# Tuning a minibinder against a PAAR domain-containing protein

The target, a PAAR domain-containing protein: MIFDGDHTTVAGTVQAKATPFALDGRHIAHEDDAVFCPVCKTIGKIKCIGPRIPMTGPDGRRVALSDDLCVCKCPAPPLLIPSQHVMSVDV

The starting design, a 93-residue minibinder: SMRYRILEAAPGRPGAVQIAEVASFAEAVRIVLDRARRIKRERGYRARMHFYQTKRGEPWALLIATDPRDPRRRVPYLVAPRPVLRRMFPGYQ

The predicted pose of the binder on its target:
């Protein structure tokens, strides 16, 4: 699950504060949410890829997950990295 | 006693399917880990489970089983109780 303030593979920053849906005061990121990219110095947009849980915000935009894209001016789109979990386990 | 739902987004479906509803977080996690081990064995996917906790102390989790060669090929699982799902996703029943 990607939240406001999570980063990309190139240290970009997800900006999801405008979304109306927050869990415990942390805004859940959605498709088309802004991502600042420090490499190309632009504001990119989240692009959701592949099968996903079809959970949407009140505006119908899909919830962003791990490895979804930051579409910016970089030739290879950076990937989104979750960081707000309590712990993780490799299966 | 809070009931937990398990949602799966399988390839070839337009949405997520509730594959189980169980009495505890631990039981739900065991079901998802079993599914993830099968996908890993059958398809060579990698899988990682992320654990979360709400401010009210409600545990929930997300697992994504992903083809290491193509991140578009993946099977996400969400484990959460209905009240948490309703807070995450407006209109969820």
């Amino acid at each position: 699950m990607i939240f406001d303030g999570d980063h990309t593979t190139v240290a970009g920053t997800v900006q999801a504060k405008a979304t109306p849906f927050a869990l415990d005061g942390r805004h859940i990121a959605h498709e088309d949410d802004a991502v600042f990219c420090p490499v190309c110095k632009t504001i990119g947009k989240i692009k959701c890829i592949g099968p996903r849980i079809p959970m949407t915000g009140p505006d119908g935009r899909r919830v962003a997950l791990s490895d979804d894209l930051c579409v910016c001016k970089c030739p290879a789109p950076p990937l989104l990295i979750p960081s707000q979990h309590v712990m993780s386990v490799d299966v | 006693s809070m009931r937990y739902r398990i949602l799966e987004a399988a390839p070839g479906r337009p949405g997520a399917v509730q594959i189980a509803e169980v009495a505890s977080f631990a039981e739900a996690v065991r079901i998802v880990l079993d599914r993830a081990r099968r996908i890993k064995r059958e398809r060579g996917y990698r899988a990682r489970m992320h654990f979360y906790q709400t401010k009210r102390g409600e545990p929930w989790a997300l697992l994504i089983a992903t083809d290491p060669r193509d991140p578009r090929r993946r099977v996400p699982y969400l484990v959460a109780p209905r009240p948490v799902l309703r807070r995450m996703f407006p209109g969820y029943q």

The binder's third strand lies alongside the target's C-terminal strand, pairing backbones from target Val86 to Val91. The rest of the site is mostly loops, including the target's Met1 and Phe3, Phe21 to Asp24, Ile49 to Met55, and Leu65 to Asp68.

Every structure and binding effect here is a computational prediction, with no experimental measurement behind it. Each trial makes replacements in the incumbent, the best design so far, and is compared with it.

## Trial 1: What do A9K and F51L do?

Binder Ala9 touches target Arg52 and Ile53. Binder Phe51, in the paired strand, rests against target Met87 and Val89.

Prediction: The pair is deleterious. Leu51 keeps the backbone hydrogen bonds but loses Val89, while Lys9 loses Ile53 and sits by the like-charged Arg52. Either change could be responsible.

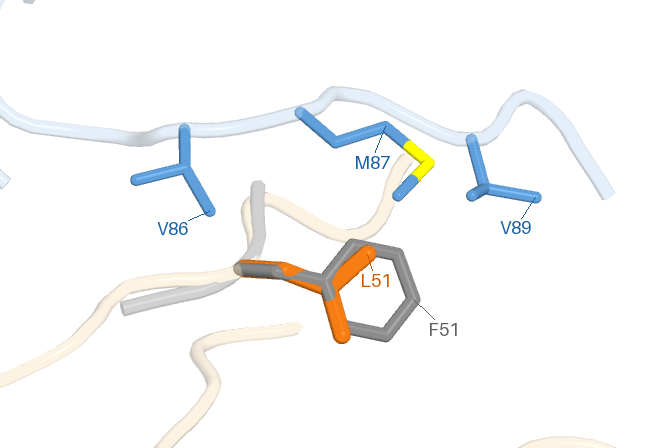
F51L beside target Val86, Met87 and Val89, with the old side chain gray, the new one orange and target residues blue. In every panel, a dashed line is a polar contact in that particular model; the text follows the consensus of the predictions, so the two can differ.

## Trial 2: How do H50T and R72M fare?

Binder His50 contacts target Pro82, His85 and Ser88, and binder Arg72 touches target Ile49.

Prediction: Affinity decreases. Met72 still meets Ile49. Thr50 hydrogen-bonds to Ser88 but no longer reaches Pro82, and neighboring Phe51 loses target Val89. Thinner packing along the strand may be the cost.

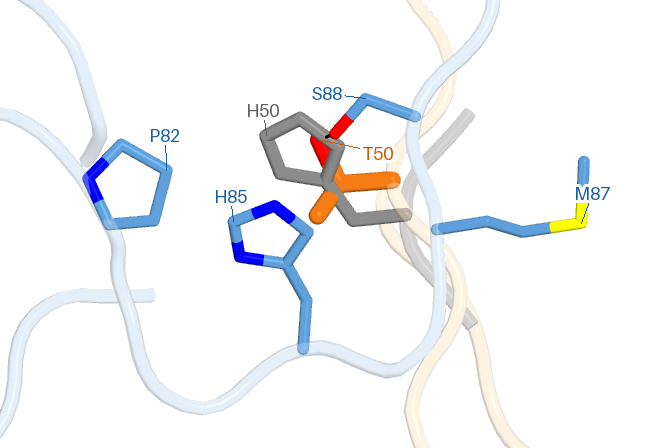
H50T with target Pro82, His85, Met87 and Ser88.

## Trial 3: What happens with P76M?

Binder Pro76 sits against target Pro51, Arg52 and Ile53.

Prediction: The variant ranks lower. Met76 trades Pro51 for target Leu65, which binder Ile64 stops touching. The longer chain may simply take over a neighbor's contact while giving up its own.

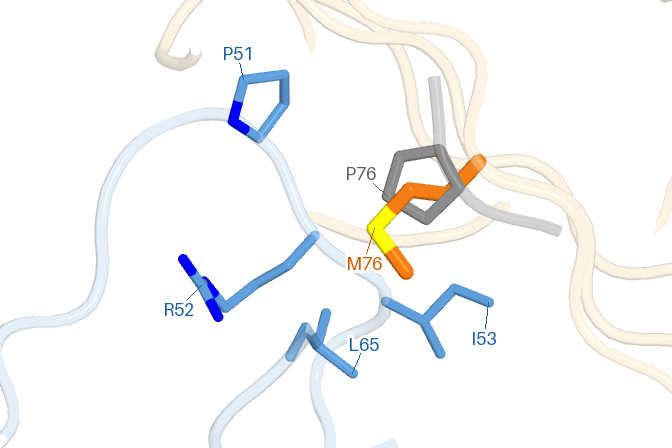
P76M with target Pro51, Arg52, Ile53 and Leu65.

## Trial 4: What follows from Y52R and W60Y?

Binder Tyr52 hydrogen-bonds to the backbone of target Met1 and touches Gln84 and His85. Binder Trp60 covers target Met1, Phe3 and Leu23.

Prediction: Affinity decreases sharply, and the binder cannot be placed reliably. Both rings serve the target's N-terminus, so altering them together plausibly removes an anchor.

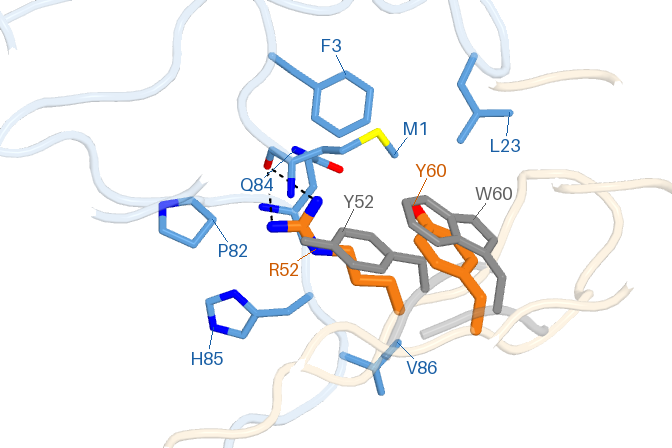
Y52R and W60Y with target Met1, Phe3, Leu23, Gln84 and His85.

## Trial 5: What about A16N, P71K, Y77D and M88E?

Binder Ala16 touches target Ile53 and Pro54, Pro71 touches Ile49, and Tyr77 grazes Ile53. Binder Met88 lies against target Leu23 and Ile28.

Prediction: The set is strongly deleterious, leaving no trustworthy arrangement. All four put polar or charged groups beside hydrophobic surface, where shedding water is probably costly.

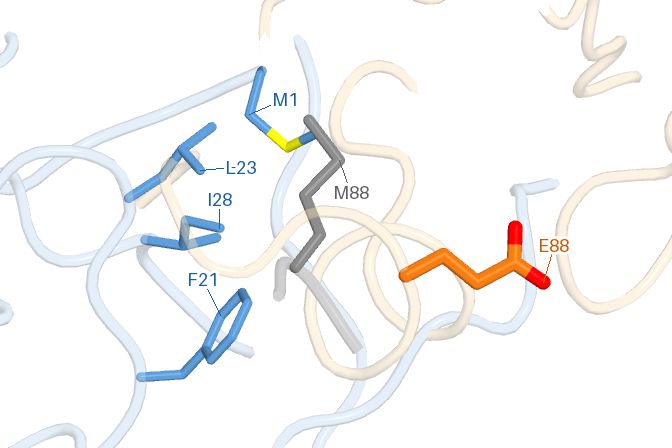
M88E near target Leu23 and Ile28, with the variant laid onto the earlier design's pose.

## Trial 6: How do W60I and R74I play out?

Binder Trp60 spans target Met1, Phe3 and Leu23. Binder Arg74 hydrogen-bonds to the backbones of target Ile49, Pro51 and Ser66 and forms a salt bridge with Asp68, despite the positive Arg52 nearby.

Prediction: The variant ranks far lower, with its position uncertain. Isoleucine can supply neither tryptophan's broad face nor arginine's polar network, though the two losses cannot be separated.

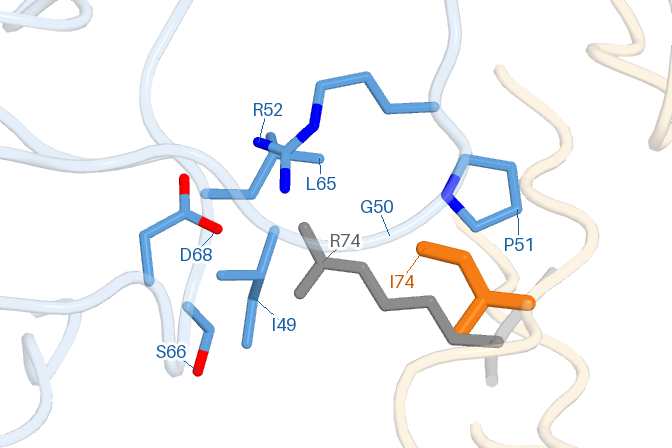
R74I with target Ile49, Pro51, Arg52, Ser66 and Asp68.

## Trial 7: What comes of A10V, L33F, Y52I and L78E?

Binder Ala10 and Leu33 only brush target Pro51 and Val91, respectively. Binder Tyr52 bonds to the target's Met1 backbone, and binder Leu78 contacts target Ile53.

Prediction: Binding is greatly diminished, and no dependable complex emerges. Losing the tyrosine and putting a carboxylate beside Ile53 are both plausible causes.

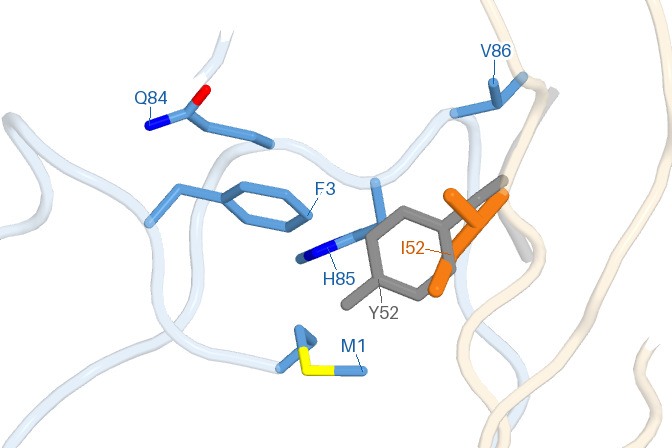
Y52I near target Met1, Gln84 and His85, with the variant laid onto the earlier design's pose.

## Trial 8: What is the effect of L62T and P76F?

Binder Leu62 touches target Met1, and binder Pro76 meets target Pro51 through Ile53.

Prediction: The pair is neutral. Thr62 hardly reaches Met1, and Phe76 shifts to target Leu65. Binder Leu78 moves from target Ile53 to Met1, and binder Val84 picks up target Leu23, so gains may offset losses. The starting design remains the incumbent.

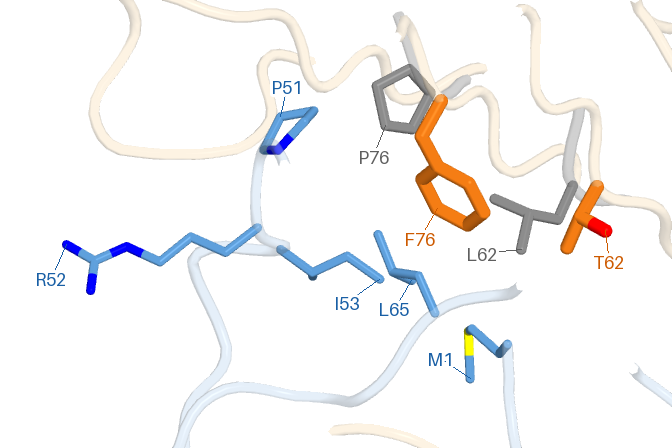
P76F and L62T with target Met1, Pro51, Ile53 and Leu65.

## Trial 9: Where do L33E, L78R, R86S and F89I lead?

Binder Leu33 grazes target Val91, Leu78 touches Ile53, and Arg86 has no steady partner. Binder Phe89 rests on target Met55 and Val63.

Prediction: Affinity decreases steeply, and the binder's placement is unreliable. As in trial 7, position 78 takes a charge beside hydrophobic surface, but the other replacements may contribute.

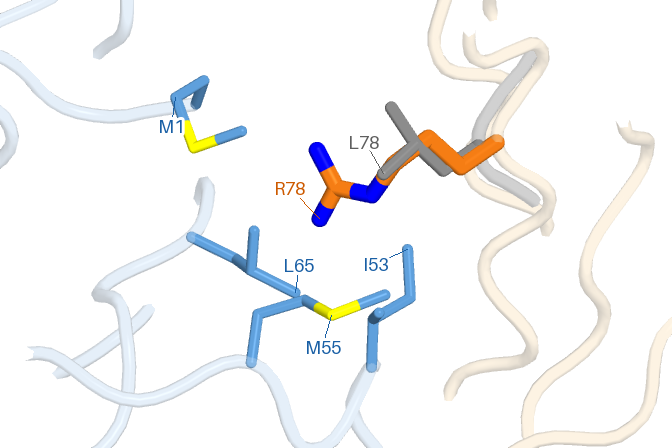
L78R near target Ile53 and Met55, with the variant laid onto the earlier design's pose.

## Trial 10: What does I64K do?

Binder Ile64 touches target Leu65, just before Ser66 and Asp67.

Prediction: The replacement is neutral and is not kept. Lys64 retains Leu65, hydrogen-bonds to Ser66 and forms a salt bridge with Asp67. Binder Arg74 meanwhile loses its bond to Ser66, which may cancel the gain.

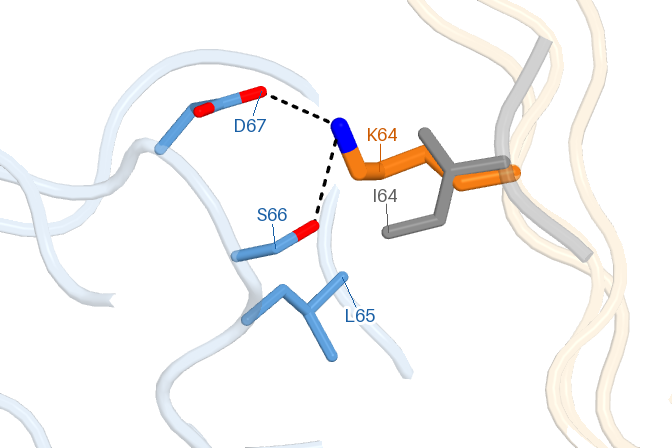
I64K with target Leu65, Ser66 and Asp67.

## Trial 11: How do L33K, K55L, P59R and I64K combine?

Binder Leu33 brushes target Val91, Lys55 touches and hydrogen-bonds to Asp24, and Ile64 meets Leu65. Binder Pro59 has no steady contact.

Prediction: The combination boosts binding and becomes the incumbent. Lys64 again engages Ser66 and Asp67. Lys33 and binder Leu63 take over packing against Val91 from two alanines. Leu55 keeps its backbone bond to Asp24, and Arg59 finds no lasting partner. Since I64K alone is neutral, the gain seems to need at least one of the others.

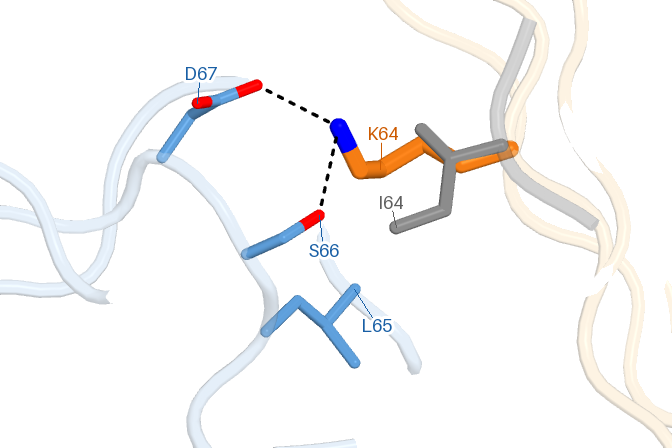
I64K in this combination, with target Leu65, Ser66 and Asp67.

## Trial 12: What happens with G15L, A16F, T54H and W60F?

Binder Gly15 skims target Pro54, and Ala16 sits against it. Binder Thr54 grazes target Asp24, while Trp60 covers Met1, Phe3 and Leu23.

Prediction: The set is strongly deleterious. Phe60 loses Phe3, His54 meets Leu23, and the bulkier residues at 15 and 16 find no new partners. A smaller ring at 60 or crowding near Pro54 could contribute, but the contacts do not account for so large a drop.

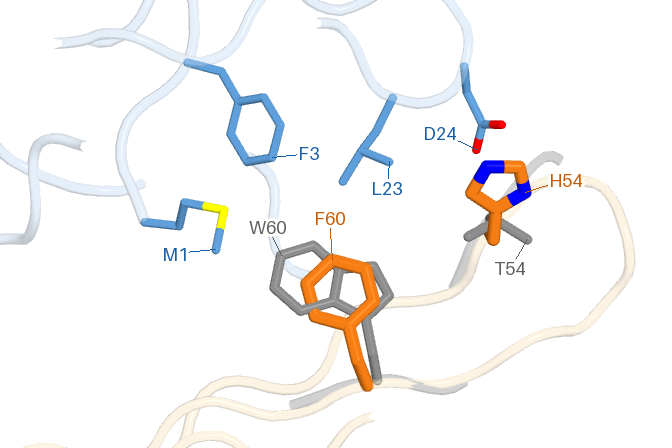
W60F and T54H with target Met1, Phe3, Leu23 and Asp24.

## Trial 13: How do F51K and R87A fare?

Binder Phe51 lies against target Met87 and Val89, and binder Arg87 now touches target Leu23.

Prediction: Binding is diminished. Lys51 preserves the strand pairing but loses Val89, and Ala87 makes only faint contacts. The echo of trial 1 suggests that the ring at 51 matters, although neither trial isolates it.

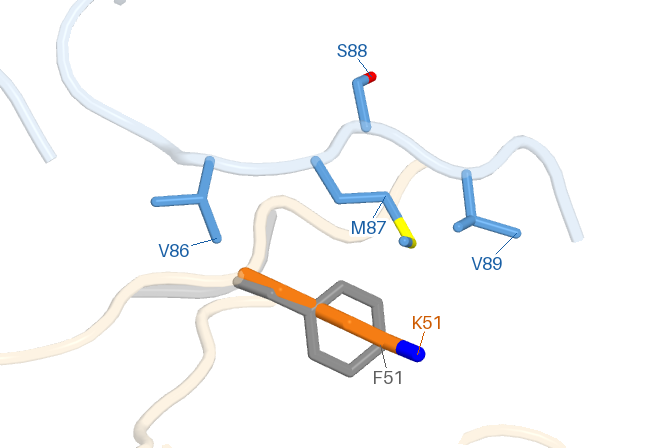
F51K with target Val86, Met87, Ser88 and Val89.

## Trial 14: What do M49G and K64E do?

Binder Met49 pairs backbones with target Val89. Binder Lys64 bonds to target Ser66 and Asp67.

Prediction: Affinity is essentially unchanged, so the incumbent stays. Gly49 keeps the backbone pairing, which needs no side chain. Glu64 gives up both polar links, suggesting that the salt bridge is worth little.

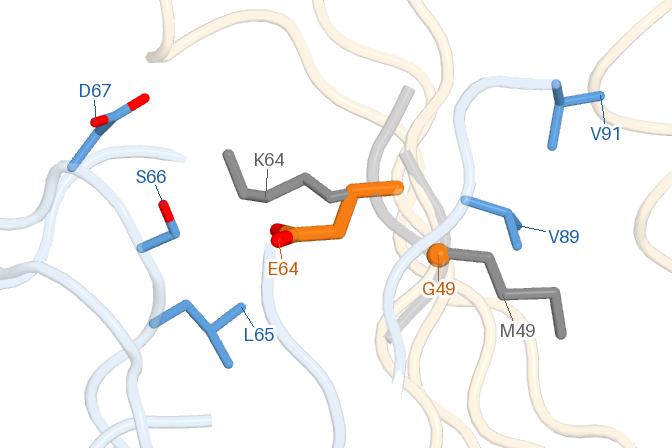
M49G and K64E with target Leu65, Ser66, Asp67, Val89 and Val91.

## Trial 15: What follows from R87W and F89W?

In the incumbent, binder Arg87 touches target Leu23, and binder Phe89 touches target Val63.

Prediction: The pair is beneficial and is carried forward. Trp87 lies against target Met1 and Met55, while Trp89 only grazes Thr56. Extra hydrophobic cover may help, but contacts are also lost, including binder Arg74's salt bridge and Trp60's reach to target Phe3.

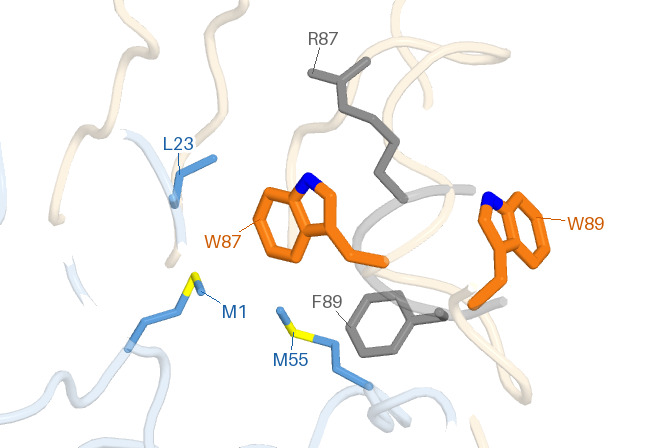
R87W and F89W with target Met1, Leu23 and Met55, the old binder laid onto the new pose.

## Trial 16: What is the effect of W89F?

This restores the original residue where binder Trp89 skims target Thr56.

Prediction: The reversal is neutral and is not adopted. Phe89 settles against target Ile53, Pro54 and Met55. With Trp87 present, either ring appears to serve.

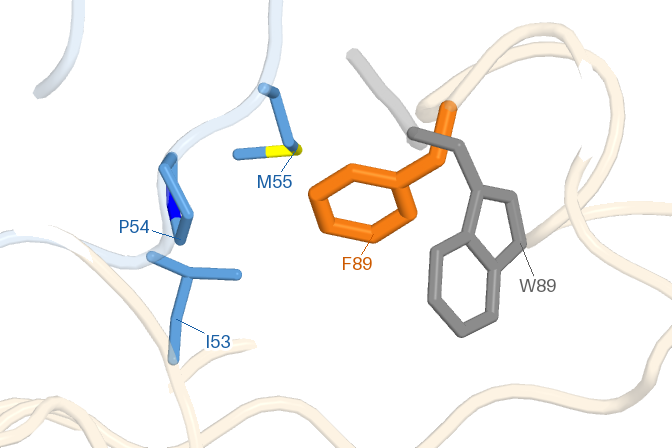
W89F with target Ile53, Pro54 and Met55.

## Trial 17: What about A47F, R48K, W89T and Y92W?

Binder Ala47 pairs backbones with target Val91. Binder Arg48 touches and hydrogen-bonds to target Ser88 and forms a salt bridge with Asp90. Binder Trp89 grazes target Thr56, and Tyr92 has no steady partner.

Prediction: The variant ranks lower. Phe47 adds packing against Val91, and Trp92 still lacks a partner. Lys48 keeps Asp90 but loses Ser88, and Thr89 makes only light contacts. Those two are plausible sources of the decline.

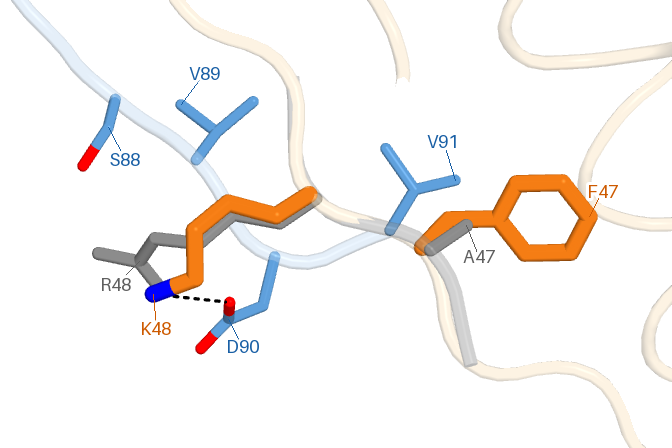
R48K and A47F with target Ser88, Val89, Asp90 and Val91.

## Trial 18: What happens with W87R?

Binder Trp87, which contacts target Met1 and Met55, returns to arginine.

Prediction: Affinity increases, giving a new incumbent. Arg87 merely brushes target Phe21 and Leu23, but binder Ala16 gains target Ile53, and Arg74 regains the Ser66 backbone. The binder may seat better without two tryptophans so close together. This design differs from trial 11's only by F89W, so with Arg87 present, Trp89 is predicted to be beneficial.

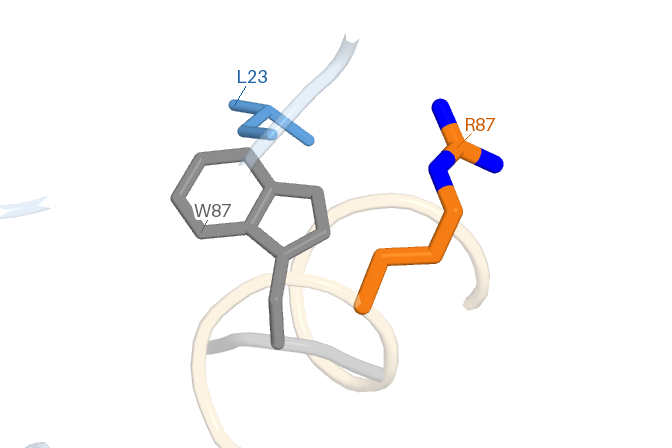
W87R near target Leu23, with the old binder laid onto the new pose.

## Trial 19: What does P76Q do?

Binder Pro76 now rests on target Pro51.

Prediction: The replacement diminishes binding. Gln76 touches target Ile53 and hydrogen-bonds to its backbone, but leaves Pro51, and binder Lys64, Pro71 and Arg74 lose contacts around target Ser66 and Asp67. The new bond apparently does not repay that disturbance.

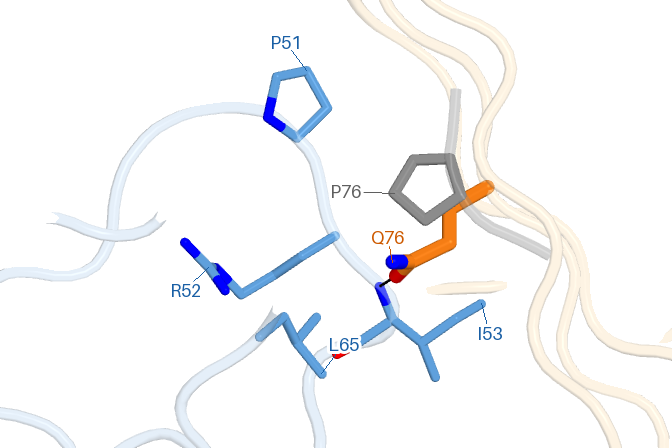
P76Q with target Pro51, Arg52, Ile53 and Leu65.

## The resulting design

The best design overall comes from trial 18: SMRYRILEAAPGRPGAVQIAEVASFAEAVRIVKDRARRIKRERGYRARMHFYQTLRGERWALLKATDPRDPRRRVPYLVAPRPVLRRMWPGYQ

It carries L33K, K55L, P59R, I64K and F89W. It ranks far above the starting design in predicted binding, and its interface is modelled with confidence.

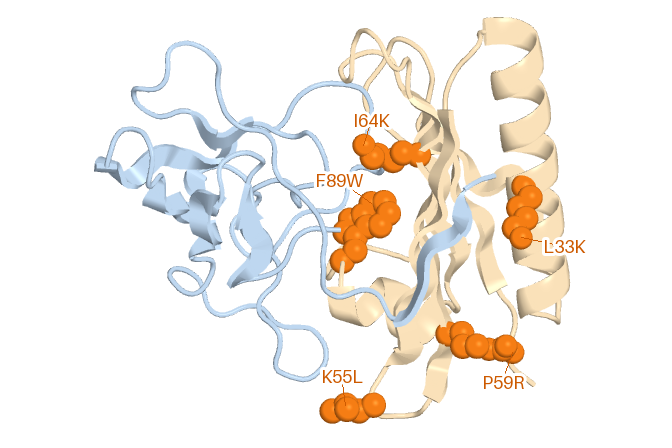
The final complex, with the target pale blue, the binder pale orange and side chains that differ from the start as orange spheres.

## What this target wants

The predictions favor a binder strand that pairs with target Val86 to Val91 through positions 47, 49 and 51. Along it, they favor Arg48 for target Ser88 and Asp90, His50 for Pro82 and His85, and Phe51 for Met87 and Val89.

Across the loops, the favored designs keep binder Tyr52 and Trp60 by target Met1, Arg74 bonded to the target backbone and Asp68, and compact Pro76 against target Pro51. Hydrophobic Leu78, Met88 and Trp89 cover the patch around target Ile53 to Met55. With Trp89 in place, arginine is preferred to tryptophan at 87. Positions 49 and 64 appear tolerant.

The predictions argue against charges at 78 or 88, loss of the rings at 51, 52 or 60, and methionine or glutamine at 76. Most of this evidence comes from combined replacements, so the individual preferences remain inferences. An added hydrogen bond or salt bridge is not enough to raise predicted affinity here, apparently because neighboring contacts often give way.